The target was ribonuclease P protein component 2 from Candidatus Bathyarchaeota.

Target sequence: MPVREARRRYLMFQIVSEVGPGEKTLEEAIIRGILTLYGLKVLSQANPQLIEYDVKEKMGILRCSHTQLRQVRASLAYITSLEGLPASIQVKGVSGTLRALRRRSQSFTRPTPSSTSISVP

Starting minibinder sequence: SPGSPEFEEAYLNMTDDAADYLKANGISFKELKADPGLTERIMAILAAENGSYAEVFAALMSSPELYKEFMEDLEDTMQ

Computed backbone of the complex, before any changes:
Amino acid sequence: MPVREARRRYLMFQIVSEVGPGEKTLEEAIIRGILTLYGLKVLSQANPQLIEYDVKEKMGILRCSHTQLRQVRASLAYITSLEGLPASIQVKGVSGTLRALRRRSQSFTRPTPSSTSISVP
Amino acid sequence: SPGSPEFEEAYLNMTDDAADYLKANGISFKELKADPGLTERIMAILAAENGSYAEVFAALMSSPELYKEFMEDLEDTMQ
């Protein structure tokens, strides 16, 4: 049987909440979300790993196996509270590599198109 | 549709399959870039073998911006 390199997906996420949870709290919430919706087998297959997390900006990068991308996205959406307060985890982008994810993260910056001013050269 | 989760998943899987195809056939990214028609032929082969890639292939052929992004993603995937 030929050995294939593991295919990974990187999800850039933003936590929308009054709280900025600690890294361990966030990891446990993600694991619990996957366990609750899909069970231990899917959790093991997804192998979720928090690659980066900026607690001040409430942003980070989650890695998982490509075959469980849909289940991981659903599990993040399932999280509605952190540290007992309302929260949501918004996926801002997904890529197969960190370089591509970071390159595309520029599309998440403000302002929105509706704020375009008249250009005068 | 290009904004859907289904499109996104197909795009990412197709990028991986394209990288695998190049590696299996001994084609470097540099060689691919030197032959503009080769990319289109590889994409057509992949789309013929996996119907979920058809919408991605059509979008790549109709959007220079998406095509450029795909080539950058493919280069990253091969590194």
């Amino acid at each position: 049987m030929p050995v294939r390199e593991a295919r990974r997906r990187y999800l850039m996420f933003q936590i929308v909440s009054e709280v900025g949870p600690g890294e361990k709290t966030l990891e446990e919430a993600i694991i619990r979300g996957i366990l609750t919706l899909y069970g231990l087998k899917v959790l093991s297959q997804a192998n979720p790993q928090l690659i980066e997390y900026d607690v001040k900006e409430k942003m980070g990068i989650l890695r998982c196996s490509h075959t469980q991308l849909r289940q991981v996205r659903a599990s993040l959406a399932y999280i509605t509270s952190l540290e007992g307060l309302p929260a949501s985890i918004q996926v801002k982008g997904v890529s197969g590599t960190l370089r591509a994810l970071r390159r595309r993260s520029q599309s998440f910056t403000r302002p929105t198109p509706s704020s375009t001013s008249i250009s005068v050269p | 549709s290009p904004g859907s989760p289904e499109f996104e998943e197909a795009y990412l899987n197709m990028t991986d399959d394209a990288a695998d195809y190049l590696k299996a056939n001994g084609i470097s990214f540099k060689e691919l870039k030197a032959d503009p028609g080769l990319t289109e032929r590889i994409m057509a082969i992949l789309a013929a073998e996996n119907g979920s890639y058809a919408e991605v292939f059509a979008a790549l052929m109709s959007s220079p911006e998406l095509y450029k992004e795909f080539m950058e993603d493919l280069e990253d995937t091969m590194q």

All structures and binding effects described here were predicted by a model, and experiments might show otherwise.

Trial 1 introduced P5E into the binder's first helix, and predicted binding was improved. The proline had made no steady contact with the target, whereas the glutamate packed against target R73 and formed a salt bridge with it. The new charge pair probably explained the gain, and P5E was carried into the running best.

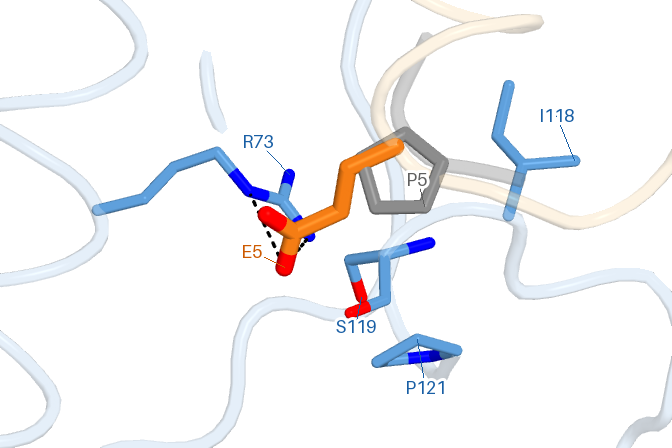
P5E near target R73, I118, S119 and P121, with the old side chain in gray, the new one in orange and target residues in blue. Here and below, any dashes link polar atoms that lie close in one sampled model; only those that persist from model to model count as bonds in the text.

Trial 2 combined E8M in helix 1 with E65K and D73L in helix 5, and predicted binding was much weaker. Binder E8 had paired with target R73 and packed on V94, binder D73 had paired with target R103 and R104, and binder E65 had no steady partner. The variant could not be placed reliably on the target. Removing three acids and adding a lysine may have suited this arginine-rich surface poorly, but the individual effects were not separable.

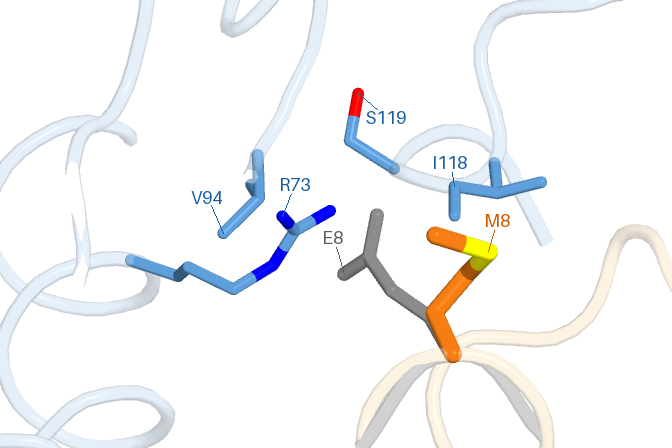
E8M with target R73, V94, I118 and S119, the variant overlaid on the earlier design's pose.

In trial 3, G3V, E9W and D76Q together sharply reduced predicted binding. Binder G3, in a loop, had made no lasting contact. Binder E9 had packed and formed a salt bridge with target R70, while binder D76 had rested on target T97 and R99 and paired with R99 and R103. Neither tryptophan nor glutamine could supply the lost charge, a possible reason that no dependable complex emerged.

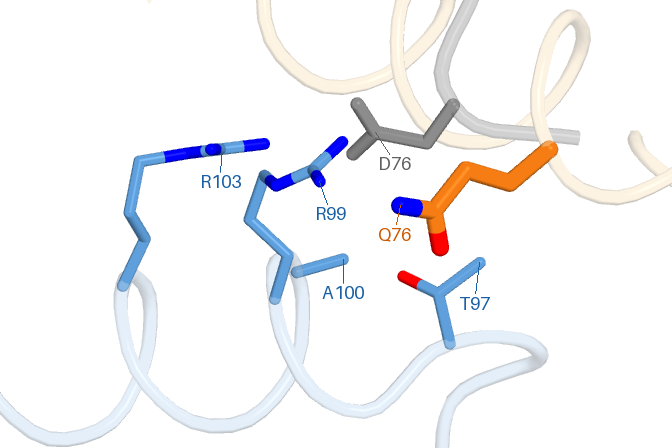
D76Q with target T97, R99, A100 and R103.

Trial 4 made L12A, E72Y and D73N, and predicted binding again fell steeply. Binder L12, in helix 1, had packed against target strand residues R9, V94 and S95, with a backbone hydrogen bond to R9. Binder E72 and D73 had both paired with target R103, and D73 also with R104. The mutations shrank a hydrophobic contact and neutralized two acids at once, so the uncertain binding mode could not be traced to any one of them.

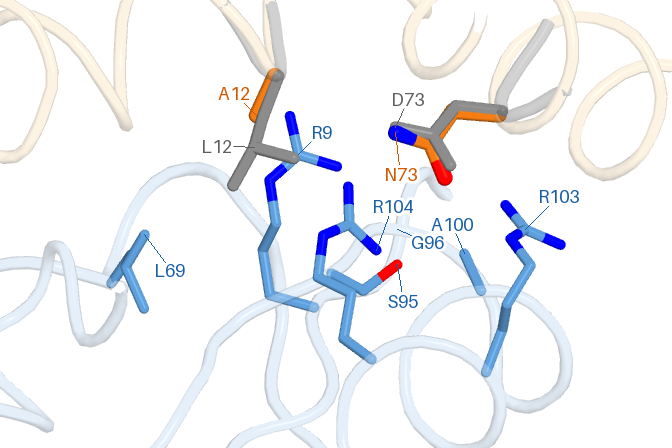
L12A and D73N with target R9, S95, R103 and R104, the variant superposed on the earlier design's pose.

The pairing of L12E and D73E in trial 5 gave far weaker predicted binding, with no well-defined complex. D73E retained the charge that had faced target R103 and R104, although on a longer side chain. L12E put a carboxylate where leucine had covered target V94 and S95. Even with target R9 nearby, that patch may have needed a nonpolar partner, though the pair left this unproven.

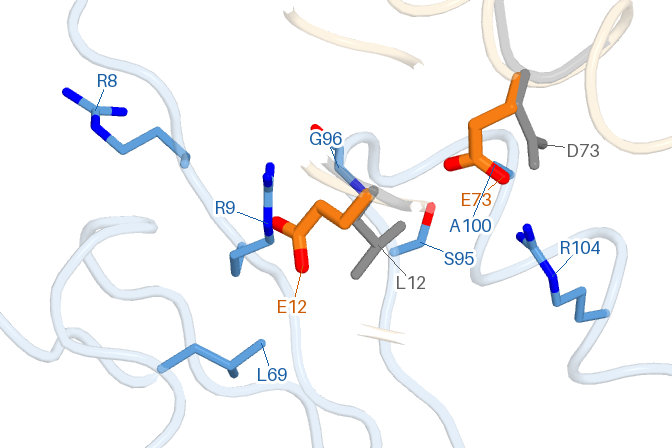
L12E and D73E with target R9, S95, A100 and R104, the variant shown on the earlier design's pose.

Trial 6 tested L12F alone, and predicted binding was greatly reduced. Phenylalanine preserved the hydrophobic character of the leucine that had lain against target R9, V94 and S95, yet the binder no longer docked convincingly. Shape therefore appeared to matter, with a broad, rigid ring fitting less well than a branched aliphatic chain.

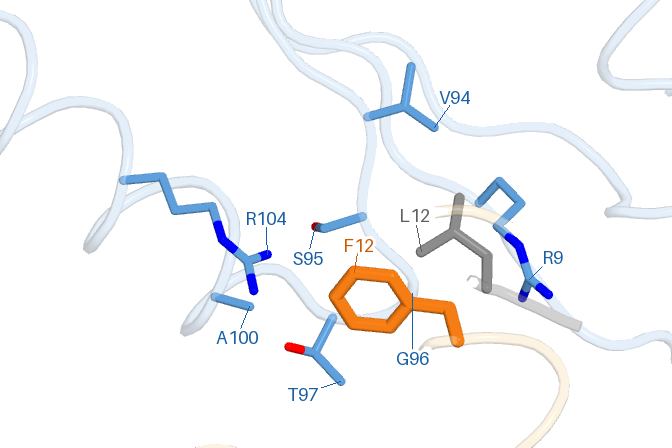
L12F with target R9, V94, S95 and G96.

With L12N and N13D in trial 7, predicted binding was much weaker. Both binder residues had contacted target R9, L12 through packing and its backbone, and N13 through a hydrogen bond. Aspartate could in principle pair with that arginine, but no trustworthy pose was available to show it. Replacing the leucine with a polar amide was the likelier liability, given the earlier results at position 12.

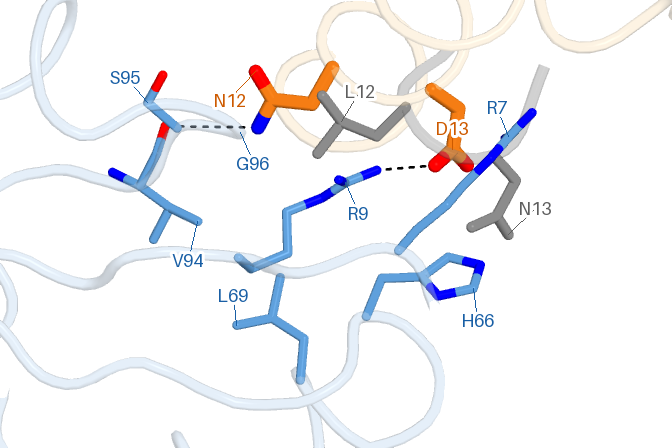
L12N and N13D with target R7, R9, V94 and S95.

Trial 8 brought together E5Q, E8L and D16E, all in helix 1, and predicted binding dropped markedly. Binder E5 and E8 had been the acidic partners of target R73, and binder D16 had paired with target R7 and R9. The variant's placement was unresolved. Leaving R73 without a countercharge could have been responsible, as could the longer reach of glutamate at position 16.

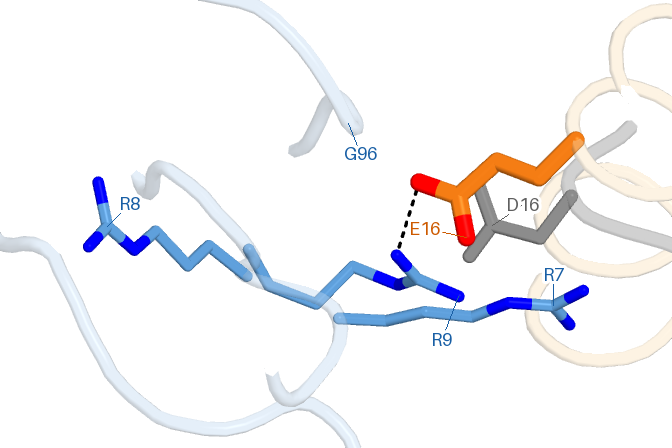
D16E with target R7, R8, R9 and G96.

In trial 9, L12F was combined with D17N, and predicted binding was strongly reduced. Binder D17 had formed a salt bridge with R7 in a target loop, which a neutral amide could not reproduce. No reliable pose was found. Because L12F had already caused a large loss by itself, the result said little about position 17.

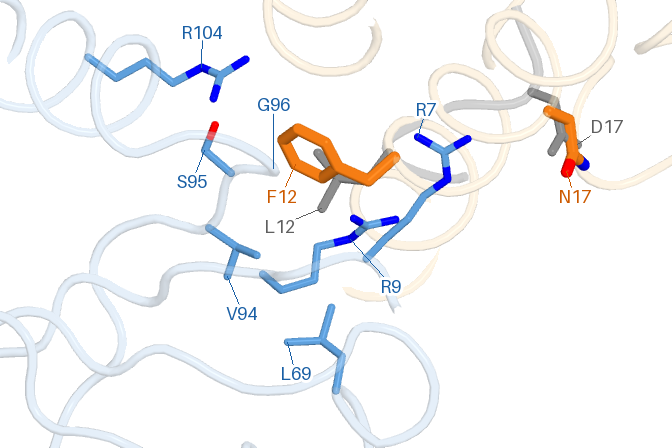
L12F and D17N with target R7, R9, V94 and S95.

The single mutation D76T, in trial 10, left predicted binding far weaker and the binding mode undefined. In helix 5, the aspartate had packed on target T97 and R99 while pairing with both R99 and R103. Threonine offered no charge to either arginine, and its β-branching is also less favorable in a helix. Together with the loss seen in the D76Q combination, this suggested a need for the carboxylate.

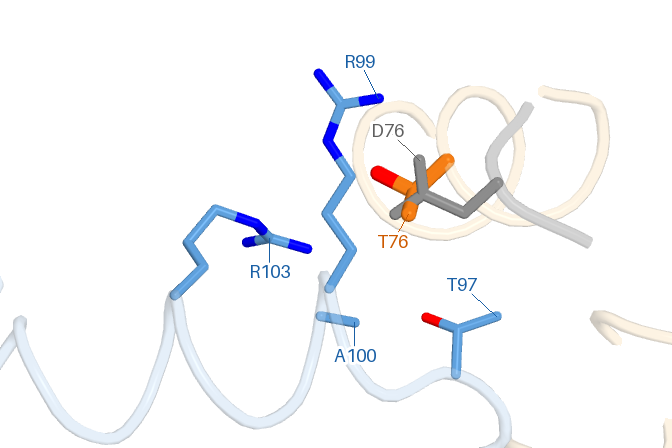
D76T with target T97, R99, A100 and R103.

Trial 11 applied E5D, E8Y and D73S, and predicted binding declined substantially. The mutations shortened one binder acid facing target R73, replaced the other with an aromatic ring, and exchanged the partner of target R103 and R104 for a small hydroxyl side chain. Poorer charge pairing along both helices was a plausible cause, but without a credible complex the contributions remained unclear.

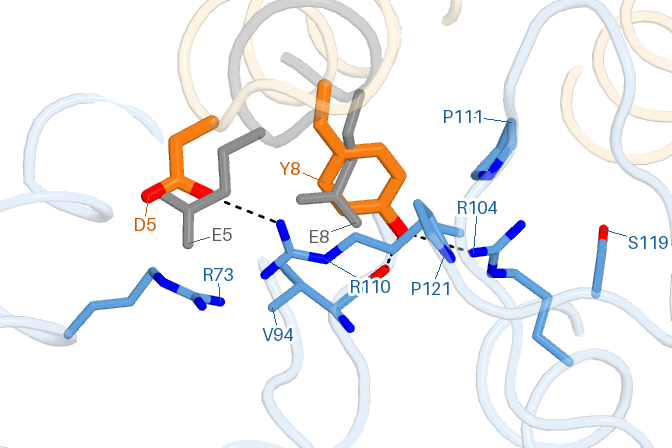
E8Y and E5D with target R73, V94, S119 and P121.

L12Y, made alone in trial 12, produced much weaker predicted binding. Like phenylalanine, tyrosine yielded no settled arrangement in place of leucine's packing on target R9, V94 and S95. Smaller, polar, charged and aromatic replacements had now all accompanied large losses, consistent with a close fit for leucine, although only the aromatic ones had been tested singly.

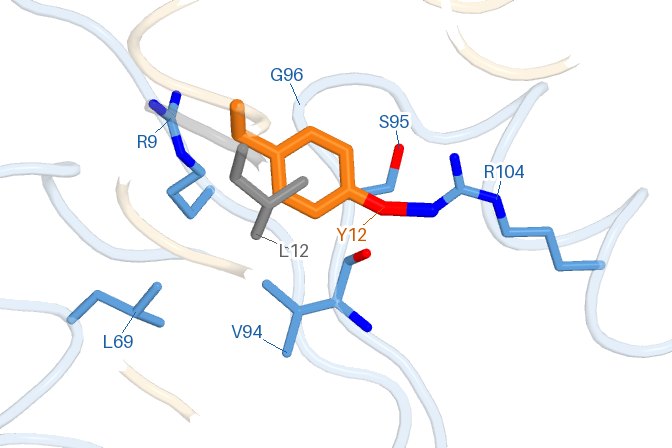
L12Y with target R9, L69, V94 and S95.

Trial 13 paired E9Q with Q79R, and predicted binding was reduced. Binder E9 had packed against target R70 and formed a salt bridge with it, while the binder's terminal Q79 had only grazed target R99. The modelled pose was uncertain. Neutralizing the acid may have carried a cost, and an arginine close to R99 may have been repelled. The running best still contained only P5E.

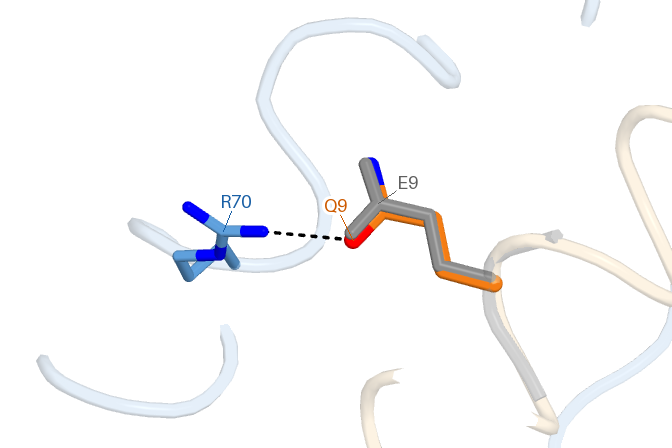
E9Q with target R70.

Trial 14 introduced E9I, D73L and T77K, and predicted binding was stronger. Binder I9 kept the packing on target R70 without the salt bridge, and binder E5 switched from target R73 to R70. Binder L73 packed on target T97 in place of the aspartate's charge pairs with R103 and R104. Binder K77 also packed on T97, which the threonine had scarcely reached, but brought a like charge near target R9. Elsewhere, binder D76 gained a hydrogen bond to T97, and binder D16 lost its salt bridge with target R7.

Added packing around T97 may have outweighed the lost charge pairs, although no mutation could be credited individually. Acids at binder positions 9 and 73 were evidently dispensable in this setting. All three mutations entered the running best.

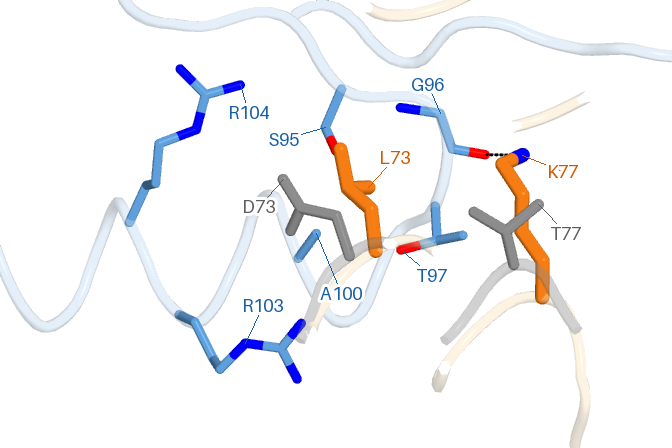
D73L and T77K with target G96, T97, R103 and R104.

In trial 15, E8M and N13D were added, and predicted binding was improved. Binder M8 gave up the glutamate's salt bridge with target R73 but packed on both R73 and V94, while binder E5 regained its packing and charge pairing with R73. Binder D13 formed a salt bridge with target R9 where asparagine had made a hydrogen bond. Binder D76 lost a hydrogen bond to the backbone of target A100.

Methionine's flexible nonpolar chain seemed suited to valine and an arginine stem, and the new acid to R9. Both mutations were kept. Each had appeared earlier in a combination with much weaker predicted binding, so those results had not ruled them out.

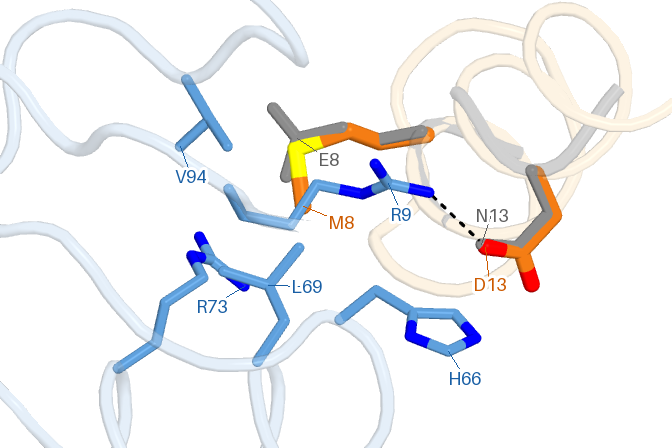
E8M and N13D with target R9, L69, R73 and V94.

Trial 16 made E6D and Y11F in helix 1, giving stronger predicted binding. The shorter acid at binder position 6 maintained the salt bridge with target R70. Binder Y11 had lacked a steady contact, but F11 packed on I118 in the target's C-terminal tail, as binder M8 now did too. This hydrophobic cluster was a likely source of the gain, though neither mutation was tested alone. Both joined the running best.

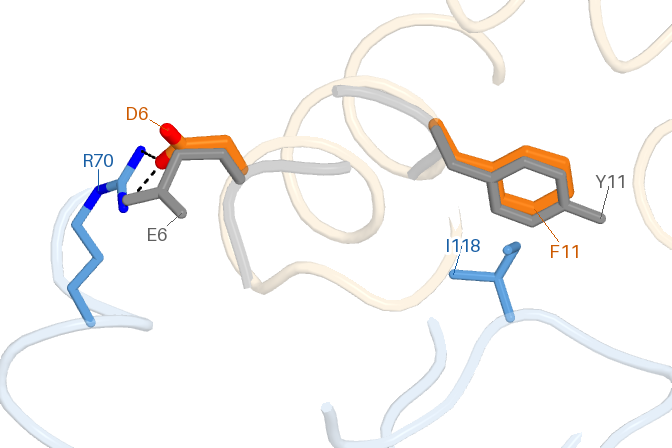
E6D and Y11F with target R70 and I118.

Trial 17 reversed a charge in helix 5 with E72K, and predicted binding was greatly reduced. Binder E72 had formed a salt bridge with target R103, and the lysine variant had no convincing docked position. Attraction had probably given way to repulsion. The earlier E72Y combination was also consistent with a need for this acid.

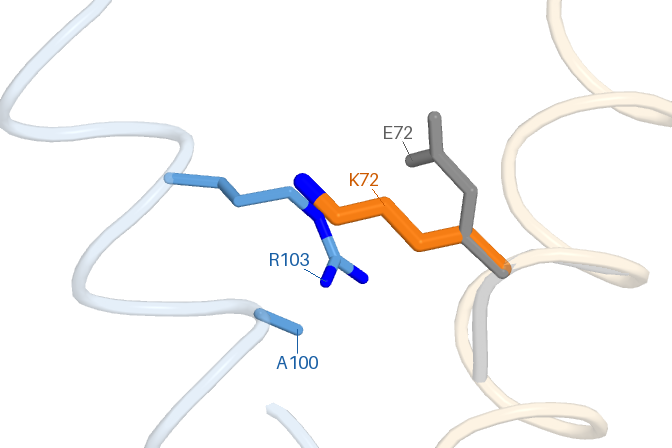
E72K with target A100 and R103, the variant overlaid on the earlier design's pose.

The best design overall came from trial 16 and carried P5E, E6D, E8M, E9I, Y11F, N13D, D73L and T77K. Its interface was modelled with confidence, and its predicted binding was much stronger than that of the starting design.

Final sequence: SPGSEDFMIAFLDMTDDAADYLKANGISFKELKADPGLTERIMAILAAENGSYAEVFAALMSSPELYKEFMELLEDKMQ

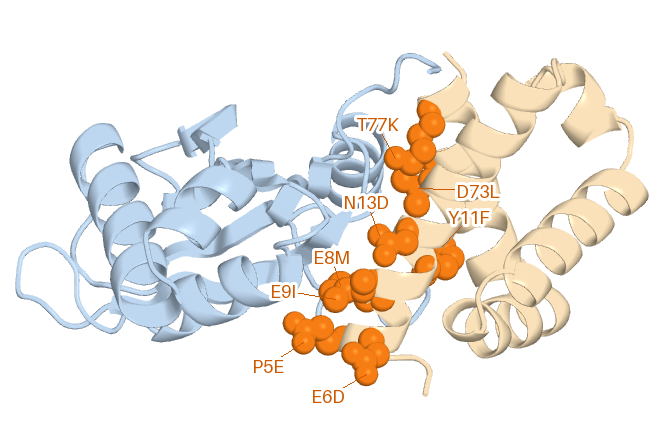
The whole final complex, with the target in pale blue, the binder in pale orange and side chains that differ from the start as orange spheres.

The predictions favored a binder that met this target's arginines with acids and its nonpolar patches with well-fitted hydrophobic side chains. In helix 1, binder E5 and D6 served the target's R70 and R73 region, while binder D13, D16, D17 and D20 lined target R9, R7 and R4. In helix 5, binder E69 paired with target R104, E72 with R103, and D76 with R99 and R103. Single mutations best supported the acids at positions 5, 72 and 76.

For packing, the predictions favored leucine at binder position 12 against target R9 and S95, methionine at 8 against target R73 and V94, isoleucine at 9 against target R70, and leucine at 73 against target T97. Binder F7, M8, F11 and L66 supplied nonpolar cover for target I118. The predictions disfavored aromatic rings at position 12, probably small or polar residues there too, a positive charge at 72 and loss of the carboxylate at 76. Exchanging an acid for a hydrophobic residue was favored only in combinations where the new side chain packed on the target and other acids remained to pair with the nearby arginines.